Client: A lone tyrosine sits among the aliphatic and charged side chains of this site on GemA, a protein from Paenibacillaceae. How does my 69-residue minibinder meet it?

The target sequence: MKITPEQRRKIFGIQKQHGIETDDLYSLVEQISGNRSISALTKEQGIKLIDRLCKIVGEVPKPREHRASEAMIGYIRKLEQELGWKDDPNRLLGFMKRMTGVDRLEWLTKQQGIKLIEGLKNMRGRADRRAAP

The starting binder: SDEEATRKAFAELEKALRKWKRKLKSGKMTKGDMYNAFEEKLNELIEENPILKAYRPEFLDLFFEILEE

A model of the two together, with the target as the first chain:
């Protein structure tokens, strides 16, 4: 029996919420099935993958060499200030959780940091267009 | 002078970033690969001239401007 739509939604939901890199996800898929295709998984393999993902997100932070640098975190704080979000820290954290799935800056990977910065710069661009004369 | 060394470092890094941007557009490099190359080059420049450390935010501005092109 093949993987269900509900299992696929849960897998990608966990990935998004917890900032799992796409290459890491498909490496787990390959470990379980021998194939880098999620759509080719069986229902049993989908259960196994979800169990592995839940253990990963509940146990250990990502390795330090993949973490966003202090320079990158400082740049994120600069963008937060430019957006006028300084007086409500929940705005950045809520946006970060939506974009990357993590709710602490110190947990960001470099890839998640890039994605967050791209999103913050896009928000700034929207604000600039609304303020145009 | 320190200002001339800083402008030379920006020019050098911009040239490298545009080379990497072409690789990014052709699929030969990921955004993460491009950032890692940028960070390594910036650290090398800072090691050669520590005054550049104060310009990290401006170097990051340059990186994201070119990434967005």

Consultant: That is target Tyr75, and Leu60, Asp61 and Phe64 from the binder's third helix gather around it. The binder's second helix brings Lys31, Tyr35 and Glu39 to the same, mostly helical, site. Every structure and outcome here is computed rather than measured.

Client: With the start as our incumbent, the design to beat, what about binder Leu60 to Val? The leucine rests against target Ala71 and Tyr75.

Consultant: Predicted binding is reduced, and no reliable pose emerges. Valine is probably too short to cover that patch, and its branching suits a helix less well.

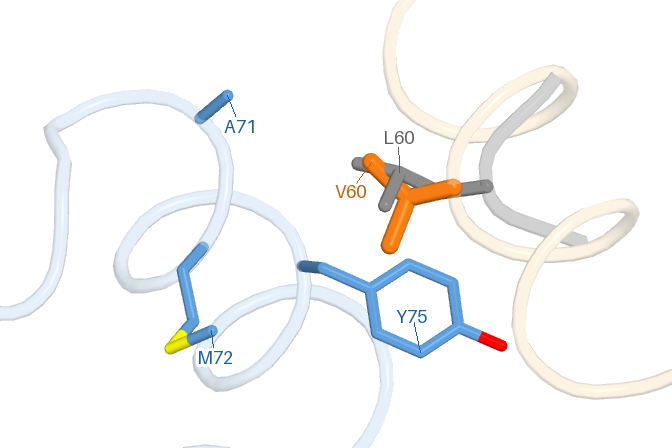
Binder Leu60 to Val near target Ala71, Met72 and Tyr75, with the old side chain gray, the new one orange and target residues blue. The close-ups each come from a single predicted structure, whose polar contacts are dashed; the description keeps to bonds found in a majority of the models.

Client: And Leu60 to Arg, at that same patch?

Consultant: The modelled interaction gets much weaker, with no dependable placement of the binder. Arginine has the length, but likely brings a charge where a nonpolar group fits. Leucine stays.

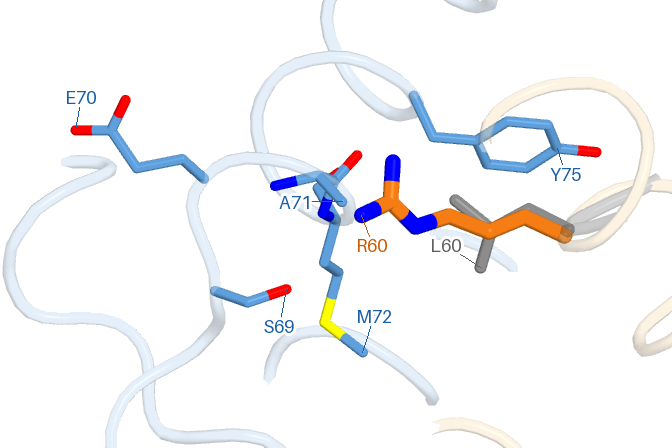
Binder Leu60 to Arg, overlaid on the incumbent's pose, near target Ala71, Met72 and Tyr75.

Client: Binder Phe64 nestles among target Tyr75, Ile114, Ile117 and Lys121. How does Phe64 to Trp fare?

Consultant: It is computed to be strongly unfavorable, and the pose is uncertain. The larger indole may not fit between those side chains.

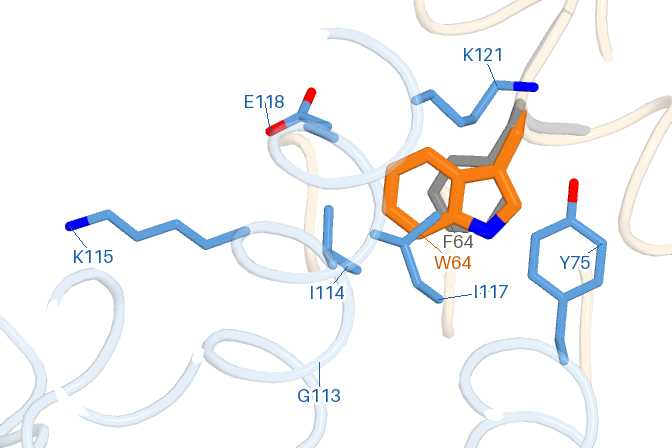
Binder Phe64 to Trp, overlaid on the incumbent's pose, among target Tyr75, Ile114, Ile117 and Lys121.

Client: What about Phe64 to Asp in that pocket?

Consultant: Predicted binding is greatly reduced, again without a trustworthy pose. Losing the ring and burying a carboxylate beside isoleucines are both plausible costs. Phenylalanine is retained.

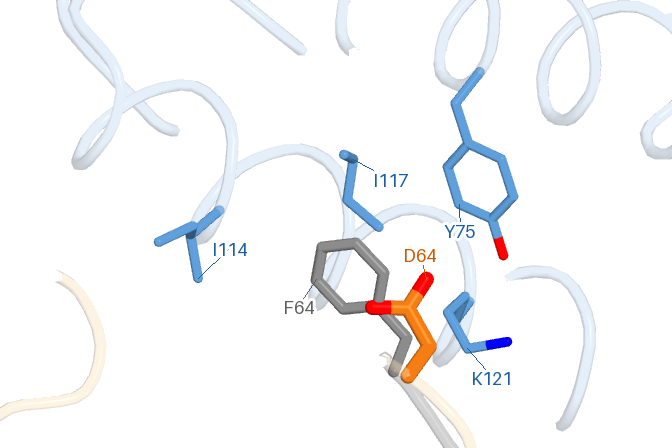
Binder Phe64 to Asp, overlaid on the incumbent's pose, among target Tyr75, Ile114, Ile117 and Lys121.

Client: Near the end of the third helix, binder Glu68 only grazes target Lys121. What does Glu68 to Met do?

Consultant: It is expected to enhance affinity greatly, and this variant becomes the incumbent. Methionine lies against target Glu118 and Lys121, while binder Asp61 gains a salt bridge to that lysine. The flexible nonpolar chain probably covers the carbon stems of those charged residues, and removing the acid may relieve repulsion from Glu118.

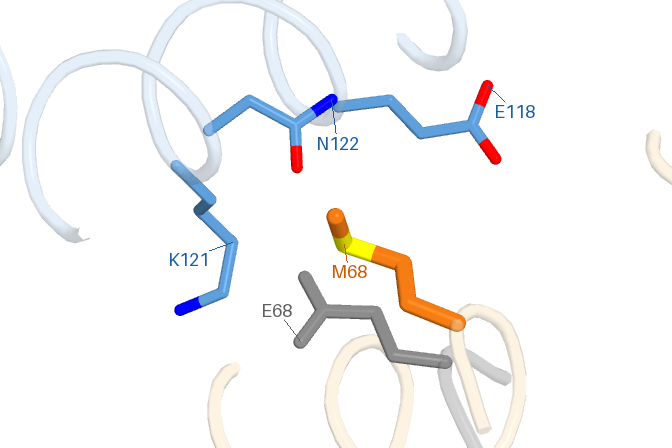
Binder Glu68 to Met beside target Glu118, Lys121 and Asn122.

Client: Its neighbor, binder Leu67, leans on target Glu118. Suppose we take Leu67 to His?

Consultant: The modelled interaction becomes far weaker, and the binder cannot be placed reliably. A polar ring may be a poor substitute for leucine along the glutamate's stem, so Leu67 remains.

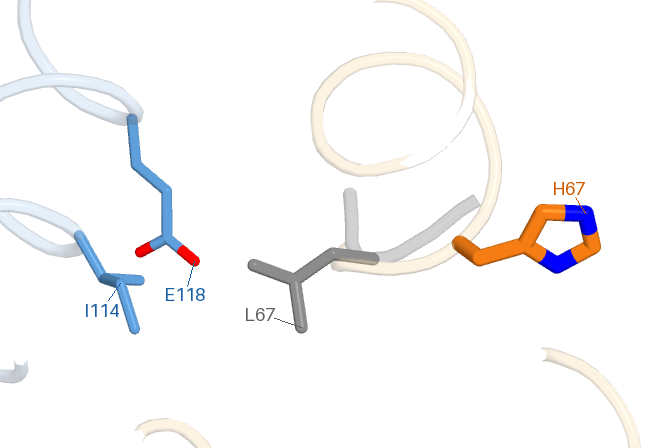
Binder Leu67 to His near target Ile114 and Glu118.

Client: Consider Lys31 to Tyr, Tyr35 to Phe and Met68 to Asp together. Binder Lys31 lies against target Glu118 in a salt bridge, Tyr35 contacts target Met72, Lys110 and Ile114, and Met68 covers target Glu118 and Lys121.

Consultant: That combination is computed to be very unfavorable and is set aside. No pose is dependable, but tyrosine cannot keep the salt bridge, and aspartate returns an acid to the vicinity of target Glu118. Either could matter; the mutations cannot be judged separately here.

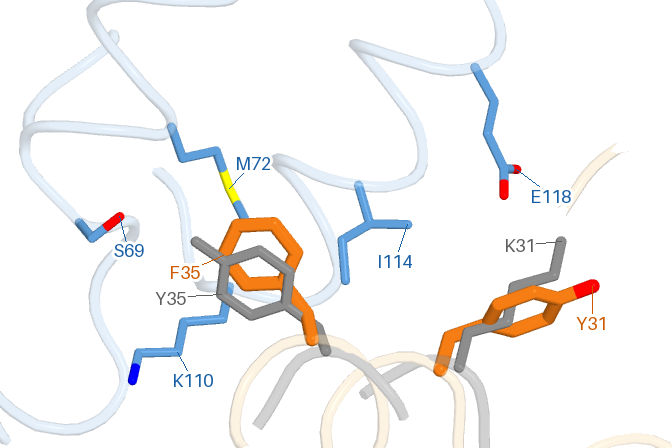
Binder Tyr35 to Phe and Lys31 to Tyr near target Met72, Lys110, Ile114 and Glu118.

Client: What of Met68 to Arg alone, facing the same target Glu118 and Lys121?

Consultant: Predicted binding is reduced, so methionine stays. Arginine lies along target Lys121 and hydrogen-bonds to its backbone, but loses the packing against Glu118 and forms no salt bridge with it. Nonpolar coverage seems worth more here than the new hydrogen bond.

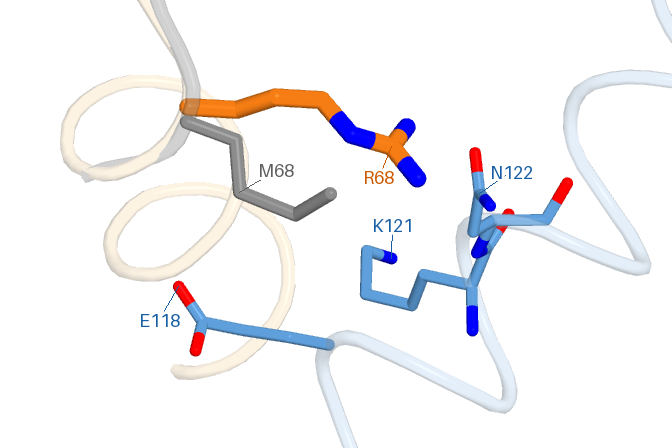
Binder Met68 to Arg, with the incumbent overlaid on the variant's pose, near target Glu118, Lys121 and Asn122.

Client: How about Tyr35 to Ile, Glu39 to Leu and Asp61 to Val? Binder Tyr35 sits on target Met72, Lys110 and Ile114, and Glu39 pairs with that lysine. Binder Asp61 touches and hydrogen-bonds to target Tyr75, and bridges to Lys78 and Lys121.

Consultant: Together they are expected to reduce affinity sharply, and the incumbent stands. The pose is unresolved. Nonpolar replacements cannot make the acids' salt bridges, a likely cost, though losing the aromatic ring may also contribute.

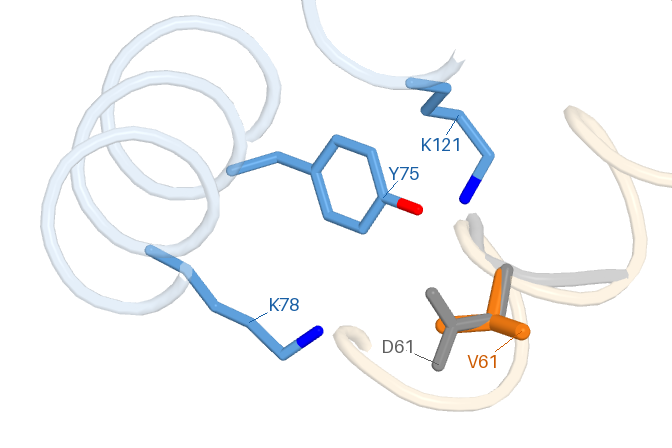
Binder Asp61 to Val, overlaid on the incumbent's pose, near target Tyr75, Lys78 and Lys121.

Client: And Asp61 to Ala by itself, at that tyrosine and its neighboring lysines?

Consultant: The modelled interaction gets much weaker. Alanine still touches target Tyr75, but the hydrogen bond and salt bridges vanish, and binder Pro57 loses contact with target Lys78. This suggests that aspartate's value lies in its carboxylate, and it is kept.

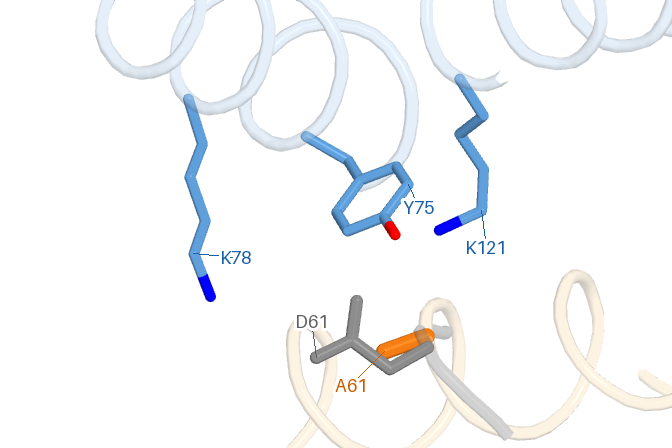
Binder Asp61 to Ala beside target Tyr75, Lys78 and Lys121.

Client: In the second helix, binder Gly32 hardly reaches target Gln111 and Ile114. What happens with Gly32 to Leu?

Consultant: Predicted binding is improved, and Leu32 joins the incumbent. It settles against target Lys110, although binder Pro57 loses its contact with target Lys78, and binder Asp61 its bridge to target Lys121. Leucine probably fills space beside the lysine's stem, and may steady the helix better than glycine.

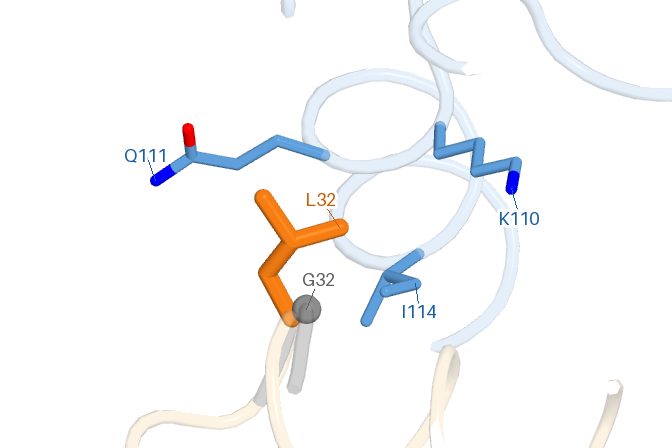
Binder Gly32 to Leu near target Lys110, Gln111 and Ile114.

Client: Now take Tyr35 to Phe, Arg56 to Thr and Leu60 to Phe. Binder Tyr35 meets target Met72, Lys110 and Ile114. In the third helix, Arg56 just brushes target Ala71, while Leu60 rests on Ala71 and Tyr75.

Consultant: The set is computed to be favorable, and all three carry forward. Phe35 keeps the tyrosine's partners, Thr56 stays marginal, and Phe60 adds target Met72 to the leucine's contacts. Binder Glu39 regains a hydrogen bond to target Ser69, and the Pro57 and Asp61 contacts just lost return. Broader packing by Phe60 is a plausible cause, but no variant isolates it.

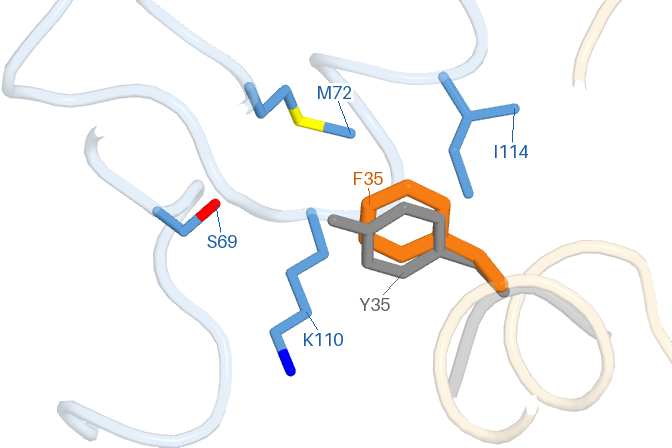
Binder Tyr35 to Phe near target Ser69, Met72, Lys110 and Ile114.

Client: With binder Asp61 again engaging target Tyr75, Lys78 and Lys121, what does Asp61 to Pro give?

Consultant: A large reduction in predicted binding, so aspartate stays. Proline keeps only the packing against target Tyr75; binder Glu39 also lets go of target Ser69, and binder Pro57 of target Lys78. As with alanine, the missing carboxylate is the likely problem, and proline may distort the helix too.

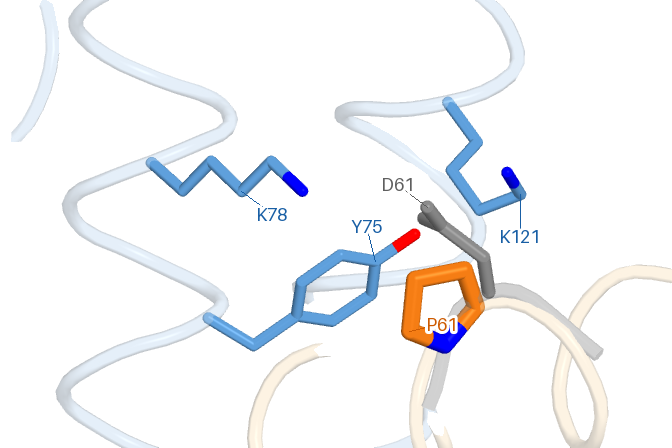
Binder Asp61 to Pro beside target Tyr75, Lys78 and Lys121.

Client: Binder Asn36, in the second helix, hydrogen-bonds to target Lys110. What about Asn36 to Glu?

Consultant: Predicted binding is essentially unchanged, and the incumbent keeps asparagine. Glutamate merely skims target His66 and Lys110, with no salt bridge, so the original hydrogen bond appears to count for little.

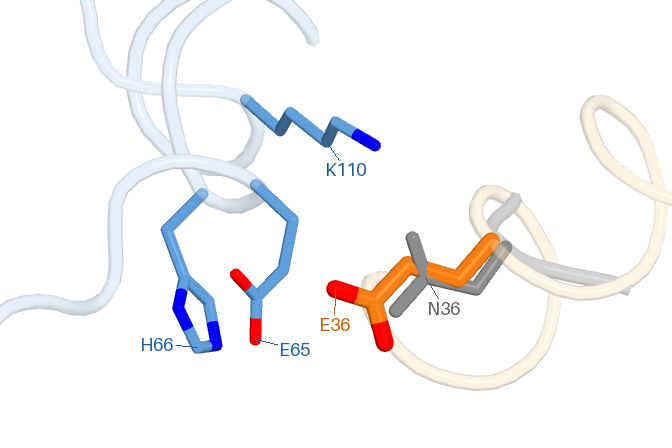
Binder Asn36 to Glu near target Glu65, His66 and Lys110.

Client: What follows from Phe35 to Gln, Glu39 to Arg and Phe64 to Leu? Binder Phe35 covers target Met72, Lys110 and Ile114; Glu39 links to target Ser69 and Lys110; and Phe64 contacts target Tyr75, Ile114, Ile117, Glu118 and Lys121.

Consultant: The modelled interaction is far weaker, with no convincing pose, and none of these is kept. Both aromatic rings are gone and a positive charge would face target Lys110, any of which might be responsible.

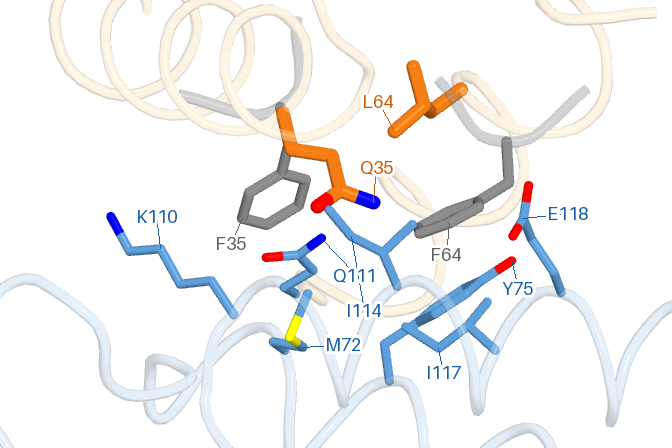
Binder Phe64 to Leu and Phe35 to Gln, overlaid on the incumbent's pose, near target Met72, Tyr75, Lys110, Ile114 and Ile117.

Client: And Lys31 to His, Phe64 to Leu and Met68 to Lys? Binder Lys31 pairs with target Glu118, Phe64 fills the pocket just described, and Met68 lies over target Glu118 and Lys121.

Consultant: Expected affinity is greatly reduced, and the incumbent holds. Without a reliable pose I can only suggest causes: mostly neutral histidine is a poor salt-bridge partner, leucine may underfill the pocket, and lysine could repel target Lys121.

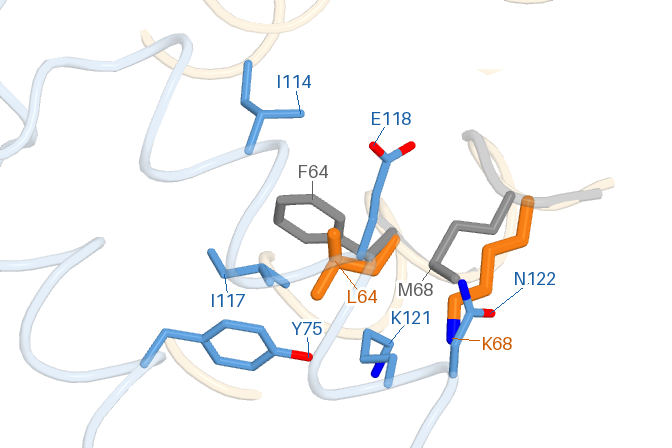
Binder Phe64 to Leu and Met68 to Lys, overlaid on the incumbent's pose, near target Tyr75, Ile114, Ile117, Glu118 and Lys121.

Client: Binder Arg7, in the first helix, has no consistent contact with the target. How does Arg7 to Gln do?

Consultant: It leaves predicted binding about the same, and arginine stays. Glutamine finds no lasting partner either, presumably because the position lies away from the interface.

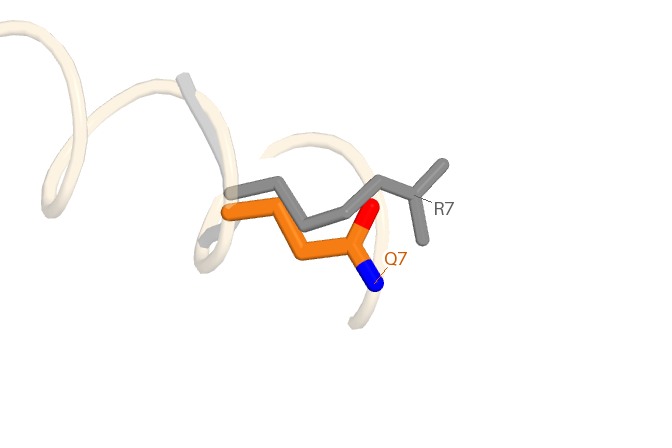
Binder Arg7 to Gln, with no target residue close enough to be drawn.

Client: Which design ranks highest overall?

Consultant: The one carrying Gly32 to Leu, Tyr35 to Phe, Arg56 to Thr, Leu60 to Phe and Glu68 to Met. Its predicted binding is greatly improved over the start, and its interface is modelled with confidence.

Its sequence: SDEEATRKAFAELEKALRKWKRKLKSGKMTKLDMFNAFEEKLNELIEENPILKAYTPEFFDLFFEILME

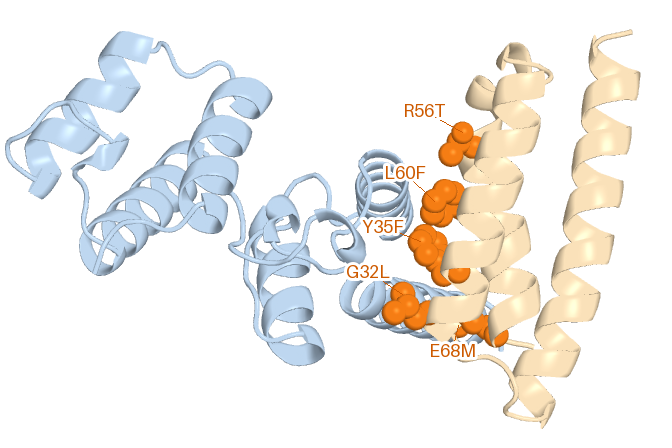
The whole final complex, with the target pale blue, the binder pale orange and the side chains that differ from the start as orange spheres.

Client: So what does this target want from a binder?

Consultant: The predictions favor a nonpolar center with matched charges around it. Binder Phe64 occupies the pocket by target Tyr75, Ile114 and Ile117. Position 60 suits a large nonpolar side chain over target Ala71 and Tyr75, and position 35 accommodates either tyrosine or phenylalanine against target Met72, Lys110 and Ile114. At the edges, binder Leu32, Leu67 and Met68 are favored against target Lys110, Glu118 and Lys121, a reminder that charged residues also offer carbon surface.

Among the polar residues, binder Asp61 has the clearest support, tying together target Tyr75, Lys78 and Lys121. Binder Lys31 opposite target Glu118 and binder Glu39 opposite target Lys110 look worth keeping, though they change only in combined variants. Positions 7 and 36 tolerate the mutations considered.

The predictions argue against tryptophan or an acid at 64, a short or charged side chain at 60, histidine at 67, a charge at 68, and giving up the carboxylate at 61.